# Shaping a minibinder against a bacterial amidohydrolase-related protein

The starting design is an 82-residue minibinder that lays two strands, several loops and part of a helix against its target, a bacterial amidohydrolase-related domain-containing protein.

Target sequence: MAKLEETEKWIDTQITSNFLYGIGEFTPGNERQIRQLDTVFQALMDTRIYPVWVHTFHPVAMKGIKLLMSLCEKYLDIPVIFGHLGGSNWMDVIKFAKEHDNVYLDLSAAFASIATKIALTELPERCLYSSDAPYGEPYLYRQLIEFVSPDKRTAEMVLGENISRLLELH

Starting design: MFIFYDPGGRLVGVPAYLKGGIPIMIFVPNPTDREEELLEEQARLTARIEAARAEDDEELAEELEEEQEEVLEEIRASVAAR

Predicted complex (target, then binder):
Amino acid sequence: MAKLEETEKWIDTQITSNFLYGIGEFTPGNERQIRQLDTVFQALMDTRIYPVWVHTFHPVAMKGIKLLMSLCEKYLDIPVIFGHLGGSNWMDVIKFAKEHDNVYLDLSAAFASIATKIALTELPERCLYSSDAPYGEPYLYRQLIEFVSPDKRTAEMVLGENISRLLELH
Amino acid sequence: MFIFYDPGGRLVGVPAYLKGGIPIMIFVPNPTDREEELLEEQARLTARIEAARAEDDEELAEELEEEQEEVLEEIRASVAAR
């Protein structure tokens, strides 16, 4: 398909000419946007796998999150980062991530500090720290992670080691 | 938009909206002070591109994308020289 081939060529160009390490942020708000993301995932499988960041906070509702979850199950080799921990749907997102090794959790702008604490406790190796500029304060987000992490090792993993490991997938 | 840091709190990753392409995240591990400044500038450019597109100001978005190319090229050259 012409749209798929264009996406594959673009990814190939970036690999040969740049320091591309991730793809996103995508917003899976409706079926059209999910089909566009499916095309991107297929292009990654055809060329080279990179992690994919997806917005999972408002305005994305649980319907969009479920469509994204189905897509993650179709492409088990593609790391997918659920941005902002699923917003108000964080319990369902954490549960899904526990069941799927390719799913990572971004902790920026999480709905509540308890969601961050549970994610860090349940999945210390697949939580990622970022700020949500301009809306978030990186110093405060870092302090929150240090405060709610169950131990120093977990904080070290999420504040840098997990993202470093993810980016070194190849 | 996602902004990434290393364990020491240094800015290491920022989003970019390359012309004609899909959105991406760019990472520069262990950045020099200058590279960190360039990453901050890139993050500001990305925010301005998003704002221009939200207002349907395609002429401004194109100007900002050209500025972005200059910043990205400087980052790439700096990393390559290491």
């Amino acid at each position: 398909m012409a749209k798929l081939e264009e996406t594959e060529k673009w990814i190939d160009t970036q690999i040969t000419s740049n320091f591309l390490y991730g793809i996103g942020e995508f917003t899976p708000g409706n079926e059209r946007q999910i089909r566009q993301l499916d095309t991107v995932f297929q292009a990654l499988m055809d060329t080279r796998i990179y992690p994919v960041w997806v917005h999972t906070f408002h305005p994305v509702a649980m319907k969009g999150i479920k469509l994204l979850m189905s897509l993650c199950e179709k492409y088990l080799d593609i790391p997918v980062i659920f941005g902002h921990l699923g917003g108000s749907n964080w319990m369902d997102v954490i549960k899904f991530a526990k069941e799927h090794d390719n799913v990572y959790l971004d902790l920026s702008a999480a709905f509540a500090s308890i969601a961050t604490k549970i994610a860090l406790t349940e999945l210390p190796e697949r939580c990622l720290y970022s700020s949500d500029a301009p809306y978030g304060e990186p110093y405060l987000y870092r302090q929150l992670i240090e405060f709610v992490s169950p131990d120093k090792r977990t904080a070290e993993m999420v504040l840098g080691e997990n993202i470093s490991r993810l980016l070194e997938l190849h | 938009m996602f902004i990434f840091y290393d364990p020491g709190g240094r800015l290491v990753g920022v989003p970019a909206y390359l012309k004609g392409g899909i959105p991406i995240m760019i990472f520069v591990p262990n950045p020099t002070d200058r590279e960190e400044e360039l990453l901050e500038e890139q993050a500001r450019l990305t925010a301005r591109i998003e704002a221009a597109r939200a207002e349907d100001d395609e002429e401004l978005a194109e100007e900002l994308e050209e500025e972005q190319e200059e910043v990205l090229e400087e980052i790439r050259a700096s990393v390559a020289a290491r």

The binder's first strand runs beside target Ser130 and Ser131, while its third forms backbone hydrogen bonds with target Gly22 and Gly24. The loop leading into that third strand rests on target Trp10. All structures and binding changes here are computed predictions, not observations.

Each trial makes substitutions in the working design, the best binder so far, and is compared with it.

## The strands and their neighbouring loops

What does I24L/F27M do to the third strand, where Ile24 touches target Trp10 and Leu20, and Phe27 lies among target Tyr21, Trp53, Ile163 and Leu167?

Result: The variant ranks worse. Leu24 adds target Ile15, and Met27 gains a backbone hydrogen bond to target Phe19 but loses Trp53 and Ile163. An aromatic ring probably fills this hydrophobic patch more fully.

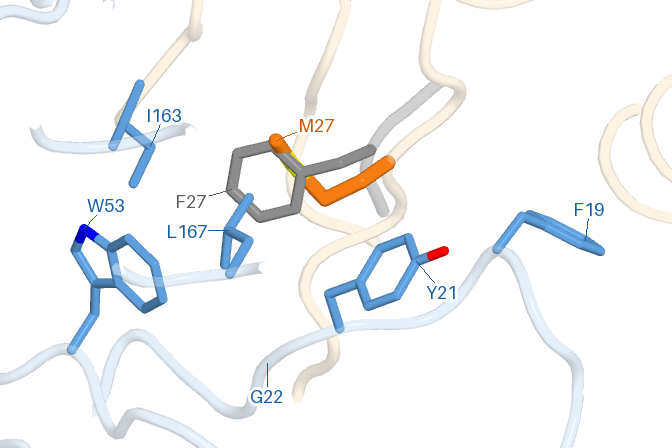
F27M near target Tyr21, Trp53 and Leu167, with the old side chain gray, the new one orange and target residues blue. Only one of the repeated predictions is pictured each time, with dashes for its possible hydrogen bonds; the text counts only contacts that most of the models share.

How does F2D/P7M fare, given that first-strand Phe2 touches target residues including Glu25, Trp53 and Asp106, and loop residue Pro7 meets target Gly160 and hydrogen-bonds through its backbone to Arg142?

Result: It ranks worse. Asp2 hydrogen-bonds to target Ser108 but sits near Glu25, Asp106 and Asp132, which likely repel it. Met7 only grazes the target.

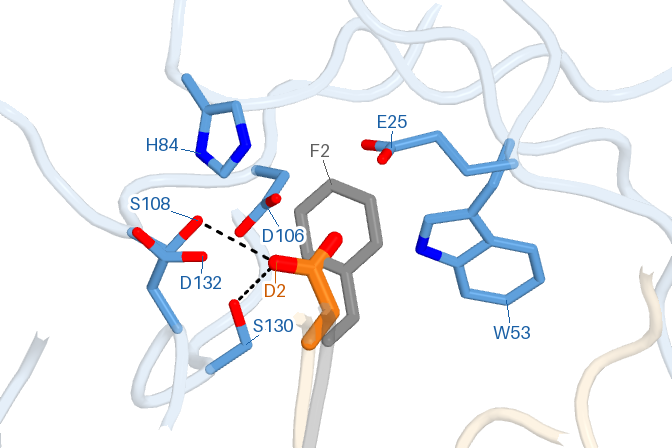
F2D among target Glu25, Asp106, Ser108 and Asp132.

What about P7E/G20I, which replaces the same proline and a loop glycine that just brushes target Trp10?

Result: This pair ranks worse. Ile20 reaches target Glu6, but Glu7 lies beside the like-charged target Glu161, a plausible penalty. Binder Asp6 also loses its backbone hydrogen bond to target Arg142.

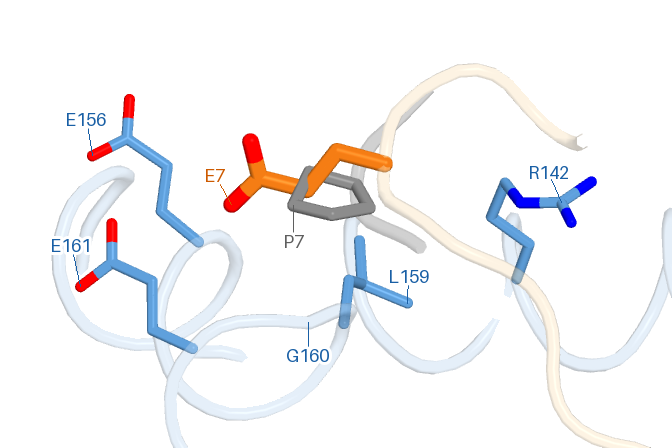
P7E beside target Arg142, Gly160 and Glu161.

What follows from F4Y/G9R/I22L, when first-strand Phe4 contacts target Trp53 and Ser130, loop residue Gly9 skims target Arg142, and loop residue Ile22 rests on target Trp10 and Ile23?

Result: The combination ranks better and becomes the working design. Tyr4 moves to target Leu159 and Gly160, Arg9 hydrogen-bonds to the backbone of target His170, and Leu22 nestles among target Trp10, Phe26 and Val40. Leucine's shape may suit that hydrophobic cluster, though any of the three substitutions could contribute.

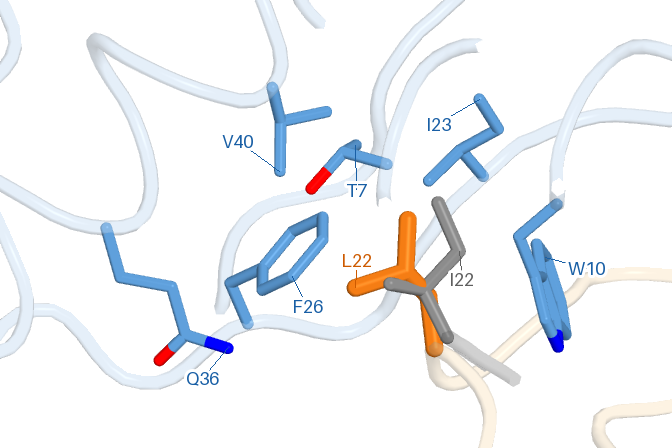
I22L among target Trp10, Phe26 and Val40.

What happens when Y4F/R9G/I26V reverses two of those substitutions and shortens third-strand Ile26, which touches target Phe19 and Tyr21?

Result: The design ranks about the same and is not kept. Phe4 and Gly9 resume their earlier contacts, and Val26 retains only target Phe19. This suggests that Leu22 supplied much of the previous gain, although I26V clouds the comparison.

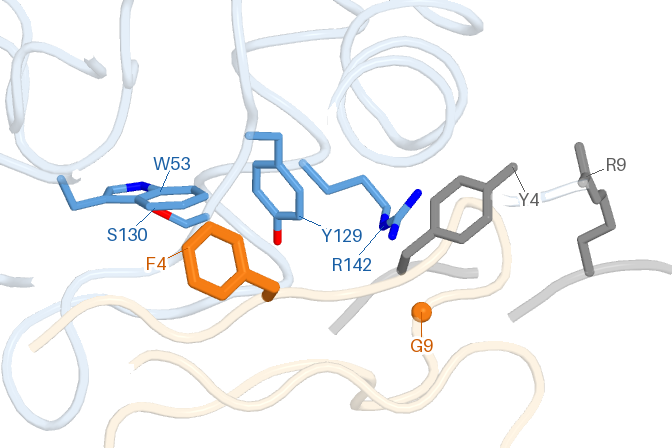
Y4F/R9G near target Trp53, Ser130 and Arg142, with the old binder laid onto the new pose.

How does I3N/P23H affect the interface, where first-strand Ile3 touches target Pro138 and loop residue Pro23 lies against target Gly24 and Phe26?

Result: It ranks worse, and the pose shifts. Asn3 makes little contact, His23 loses target Phe26, and binder Ile24 loses its backbone hydrogen bond with target Gly24. Proline's rigidity may help align the start of the third strand.

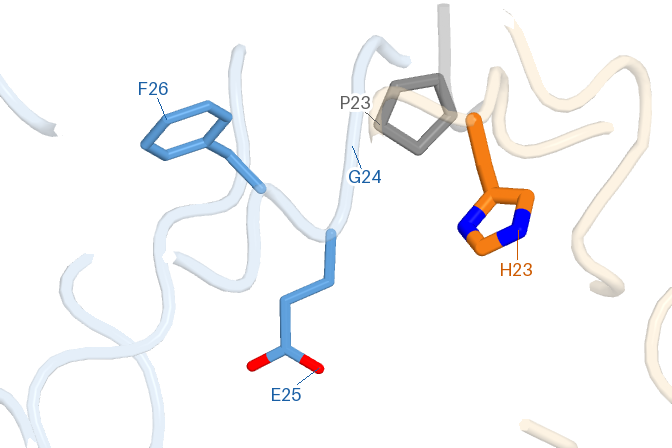
P23H beside target Gly24, Glu25 and Phe26.

What does R9F/L22I change, with Arg9 bonded to target His170 and Leu22 set among target Trp10, Phe26 and Val40?

Result: The pair ranks worse. Phe9 hardly reaches the target, and Ile22 keeps only target Trp10. This again suggests that isoleucine, which branches close to the backbone, fits the cluster less well than leucine.

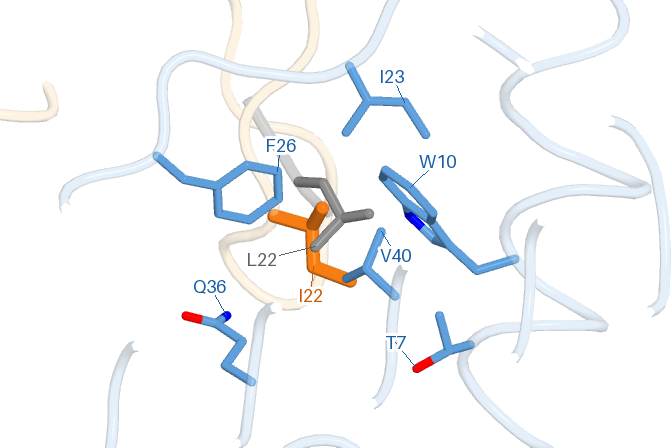
L22I near target Trp10, Phe26 and Val40.

Where does Y5T/G20L leave the design, given that loop residue Tyr5 leans on target Arg142 and Gly20 lies at the edge of target Trp10?

Result: It ranks worse. Thr5 seems too short to replace the ring's packing, and Leu20 adds no firm contact. Binder Ile26, Ile75 and Arg76 also lose target Phe19.

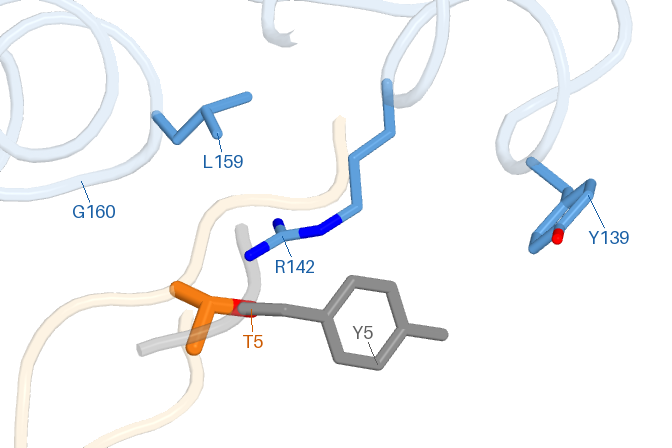
Y5T near target Arg142, Leu159 and Gly160.

How does the loop respond to G21E/L22M, where Gly21 grazes target Trp10 and Leu22 occupies the neighbouring hydrophobic cluster?

Result: The ranking is essentially unchanged, so the working design stays. Met22 keeps target Phe26 and Val40 and trades Trp10 for Leu4 and Ile23. Glu21 hydrogen-bonds to target Thr7 but approaches the like-charged Glu6, so gains and costs may cancel.

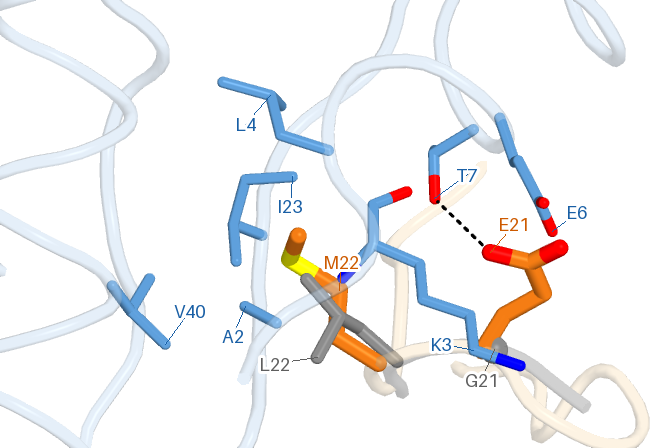
G21E/L22M near target Leu4, Glu6, Thr7 and Val40.

What comes of P23Y/F27I/E50V, which replaces the proline on target Phe26, the ring beside target Tyr21 and Trp53, and a first-helix glutamate just within reach of target Tyr135?

Result: Together they rank worse. Tyr23 exchanges target Phe26 for Glu25, and Val50 has no lasting contact. Ile27 keeps only target Leu167 and loses a backbone hydrogen bond to Leu20, again suggesting that this patch suits phenylalanine.

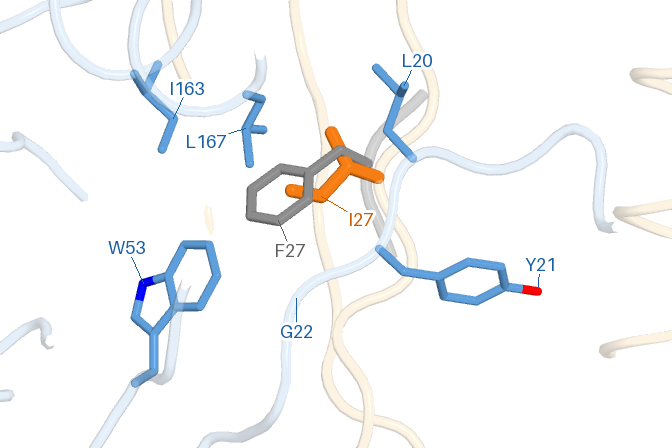
F27I among target Leu20, Tyr21, Trp53 and Leu167.

## Around the target's C-terminal helix

What is the effect of D6P/L11I, when loop residue Asp6 has no steady contact and second-strand Leu11 touches target Ile163 and Leu169?

Result: The design ranks better, and both substitutions are carried forward. Pro6 settles against target Gly160 and Ser164, while Ile11 makes little contact. Binder Ile3 regains a backbone hydrogen bond with target Ser131, and binder Tyr4 picks up target Ser130 and Ile163. Proline may stiffen the loop and help seat the first strand, but its effect is not isolated.

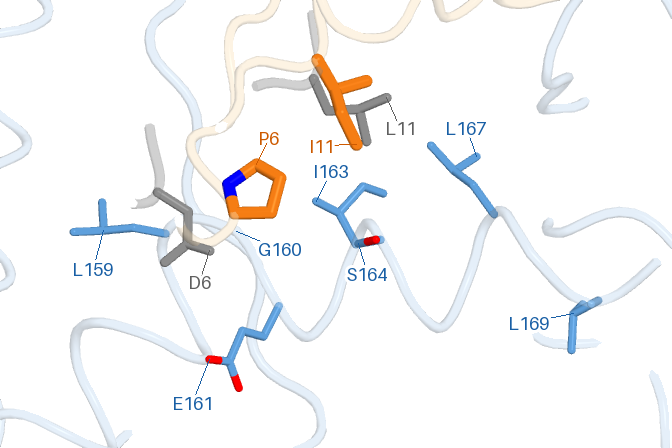
D6P/L11I near target Gly160, Ile163, Ser164 and Leu169.

How does R9S/M25F/F27H fare, with Arg9 now skimming target Ser164, third-strand Met25 lying on target Gly22 and Trp53, and Phe27 sharing that tryptophan?

Result: It ranks far worse, and the binder cannot be placed reliably, so no contacts explain the drop. Phe25 might crowd the strand, and the more polar His27 may suit the hydrophobic patch poorly.

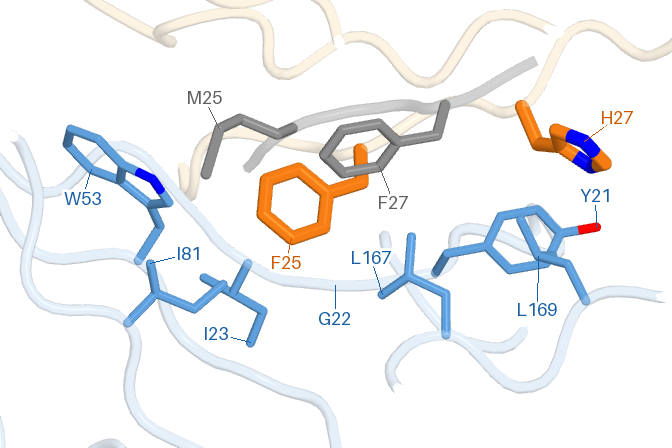
M25F/F27H with target Tyr21, Gly22, Trp53 and Leu167.

## The loop beside target Trp10 and Phe26

What does G21M/P23N do, now that Gly21 has no consistent partner and Pro23 still rests on target Gly24 and Phe26?

Result: This variant ranks far worse and adopts a different pose. Met21 and Asn23 both hydrogen-bond to target Thr27, and the backbone of Asn23 pairs with target Glu25 instead of Gly24. The glycine and proline probably shape a turn that keeps the strand in register.

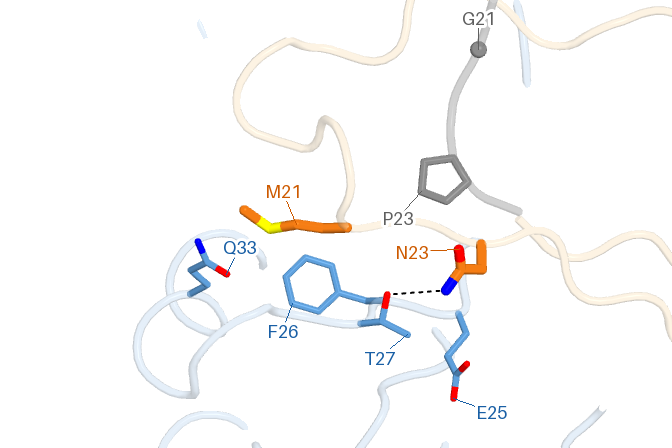
G21M/P23N near target Glu25, Phe26 and Thr27, with the old binder laid onto the new pose.

And what of L18P/D56G, where Leu18 touches target Trp10 and Gln14, and Asp56, in another loop, makes no regular target contact?

Result: The pair ranks better and joins the working design. Pro18 keeps only target Trp10, Gly56 stays out of the interface, and binder Lys19 loses a backbone hydrogen bond to target Trp10. Binder Phe2 gains target Ser130, but the contacts do not clearly explain the improvement.

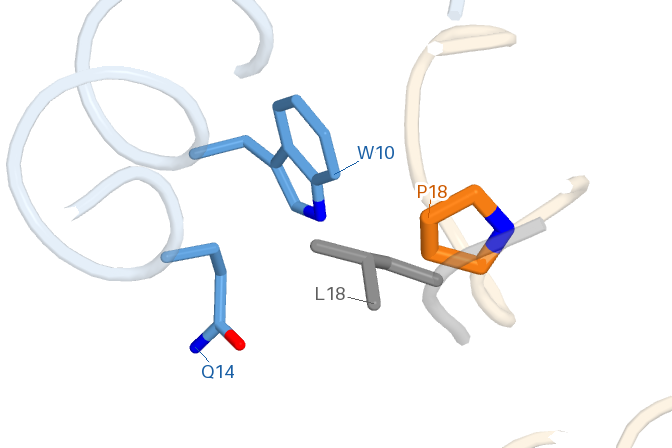
L18P beside target Trp10 and Gln14.

What happens with G20M/G21A, which adds side chains to two glycines that lightly touch target Met1 and Trp10?

Result: The design ranks far worse, and its pose shifts. Neither new side chain finds a firm contact, binder Pro18 leaves target Trp10, and binder Leu22 loses target Thr7 and Ile11. The turn may need backbone angles that glycine adopts most easily, particularly at position 20.

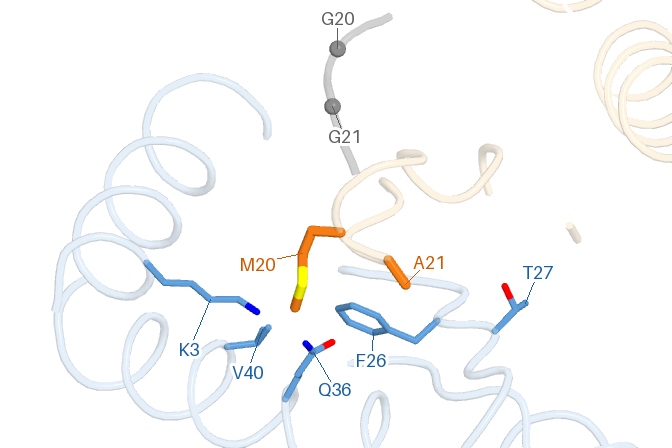
G20M/G21A with target Lys3, Phe26 and Val40, with the old binder laid onto the new pose.

## The whole interface

The best design carries F4Y/D6P/G9R/L11I/L18P/I22L/D56G. It ranks far better than the start, and its interface is predicted with confidence.

Final design: MFIYYPPGRRIVGVPAYPKGGLPIMIFVPNPTDREEELLEEQARLTARIEAARAEGDEELAEELEEEQEEVLEEIRASVAAR

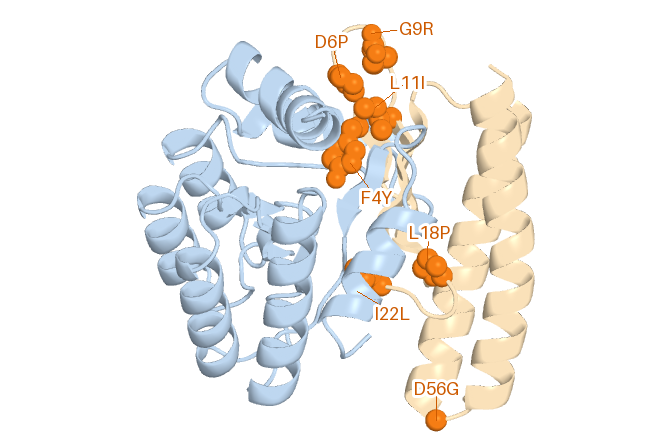
The final complex, with the target pale blue, the binder pale orange and side chains that differ from the start as orange spheres.

What does this target want from a binder? The predictions favor a hydrophobic third strand whose backbone pairs with target Leu20, Gly22 and Gly24, with binder Met25 and Phe27 covering target Trp53. In the preceding loop they favor Gly20, Pro23, and leucine or perhaps methionine at position 22. Across the interface, they favor an aromatic residue at binder position 4, Tyr5 against target Arg142, and Pro6 and Pro7 near target Gly160 and Glu161.

They disfavor acidic side chains at binder positions 2 and 7, bulk at position 20, and replacing Pro23 or Phe27. Because every trial combines substitutions, these preferences remain inferences.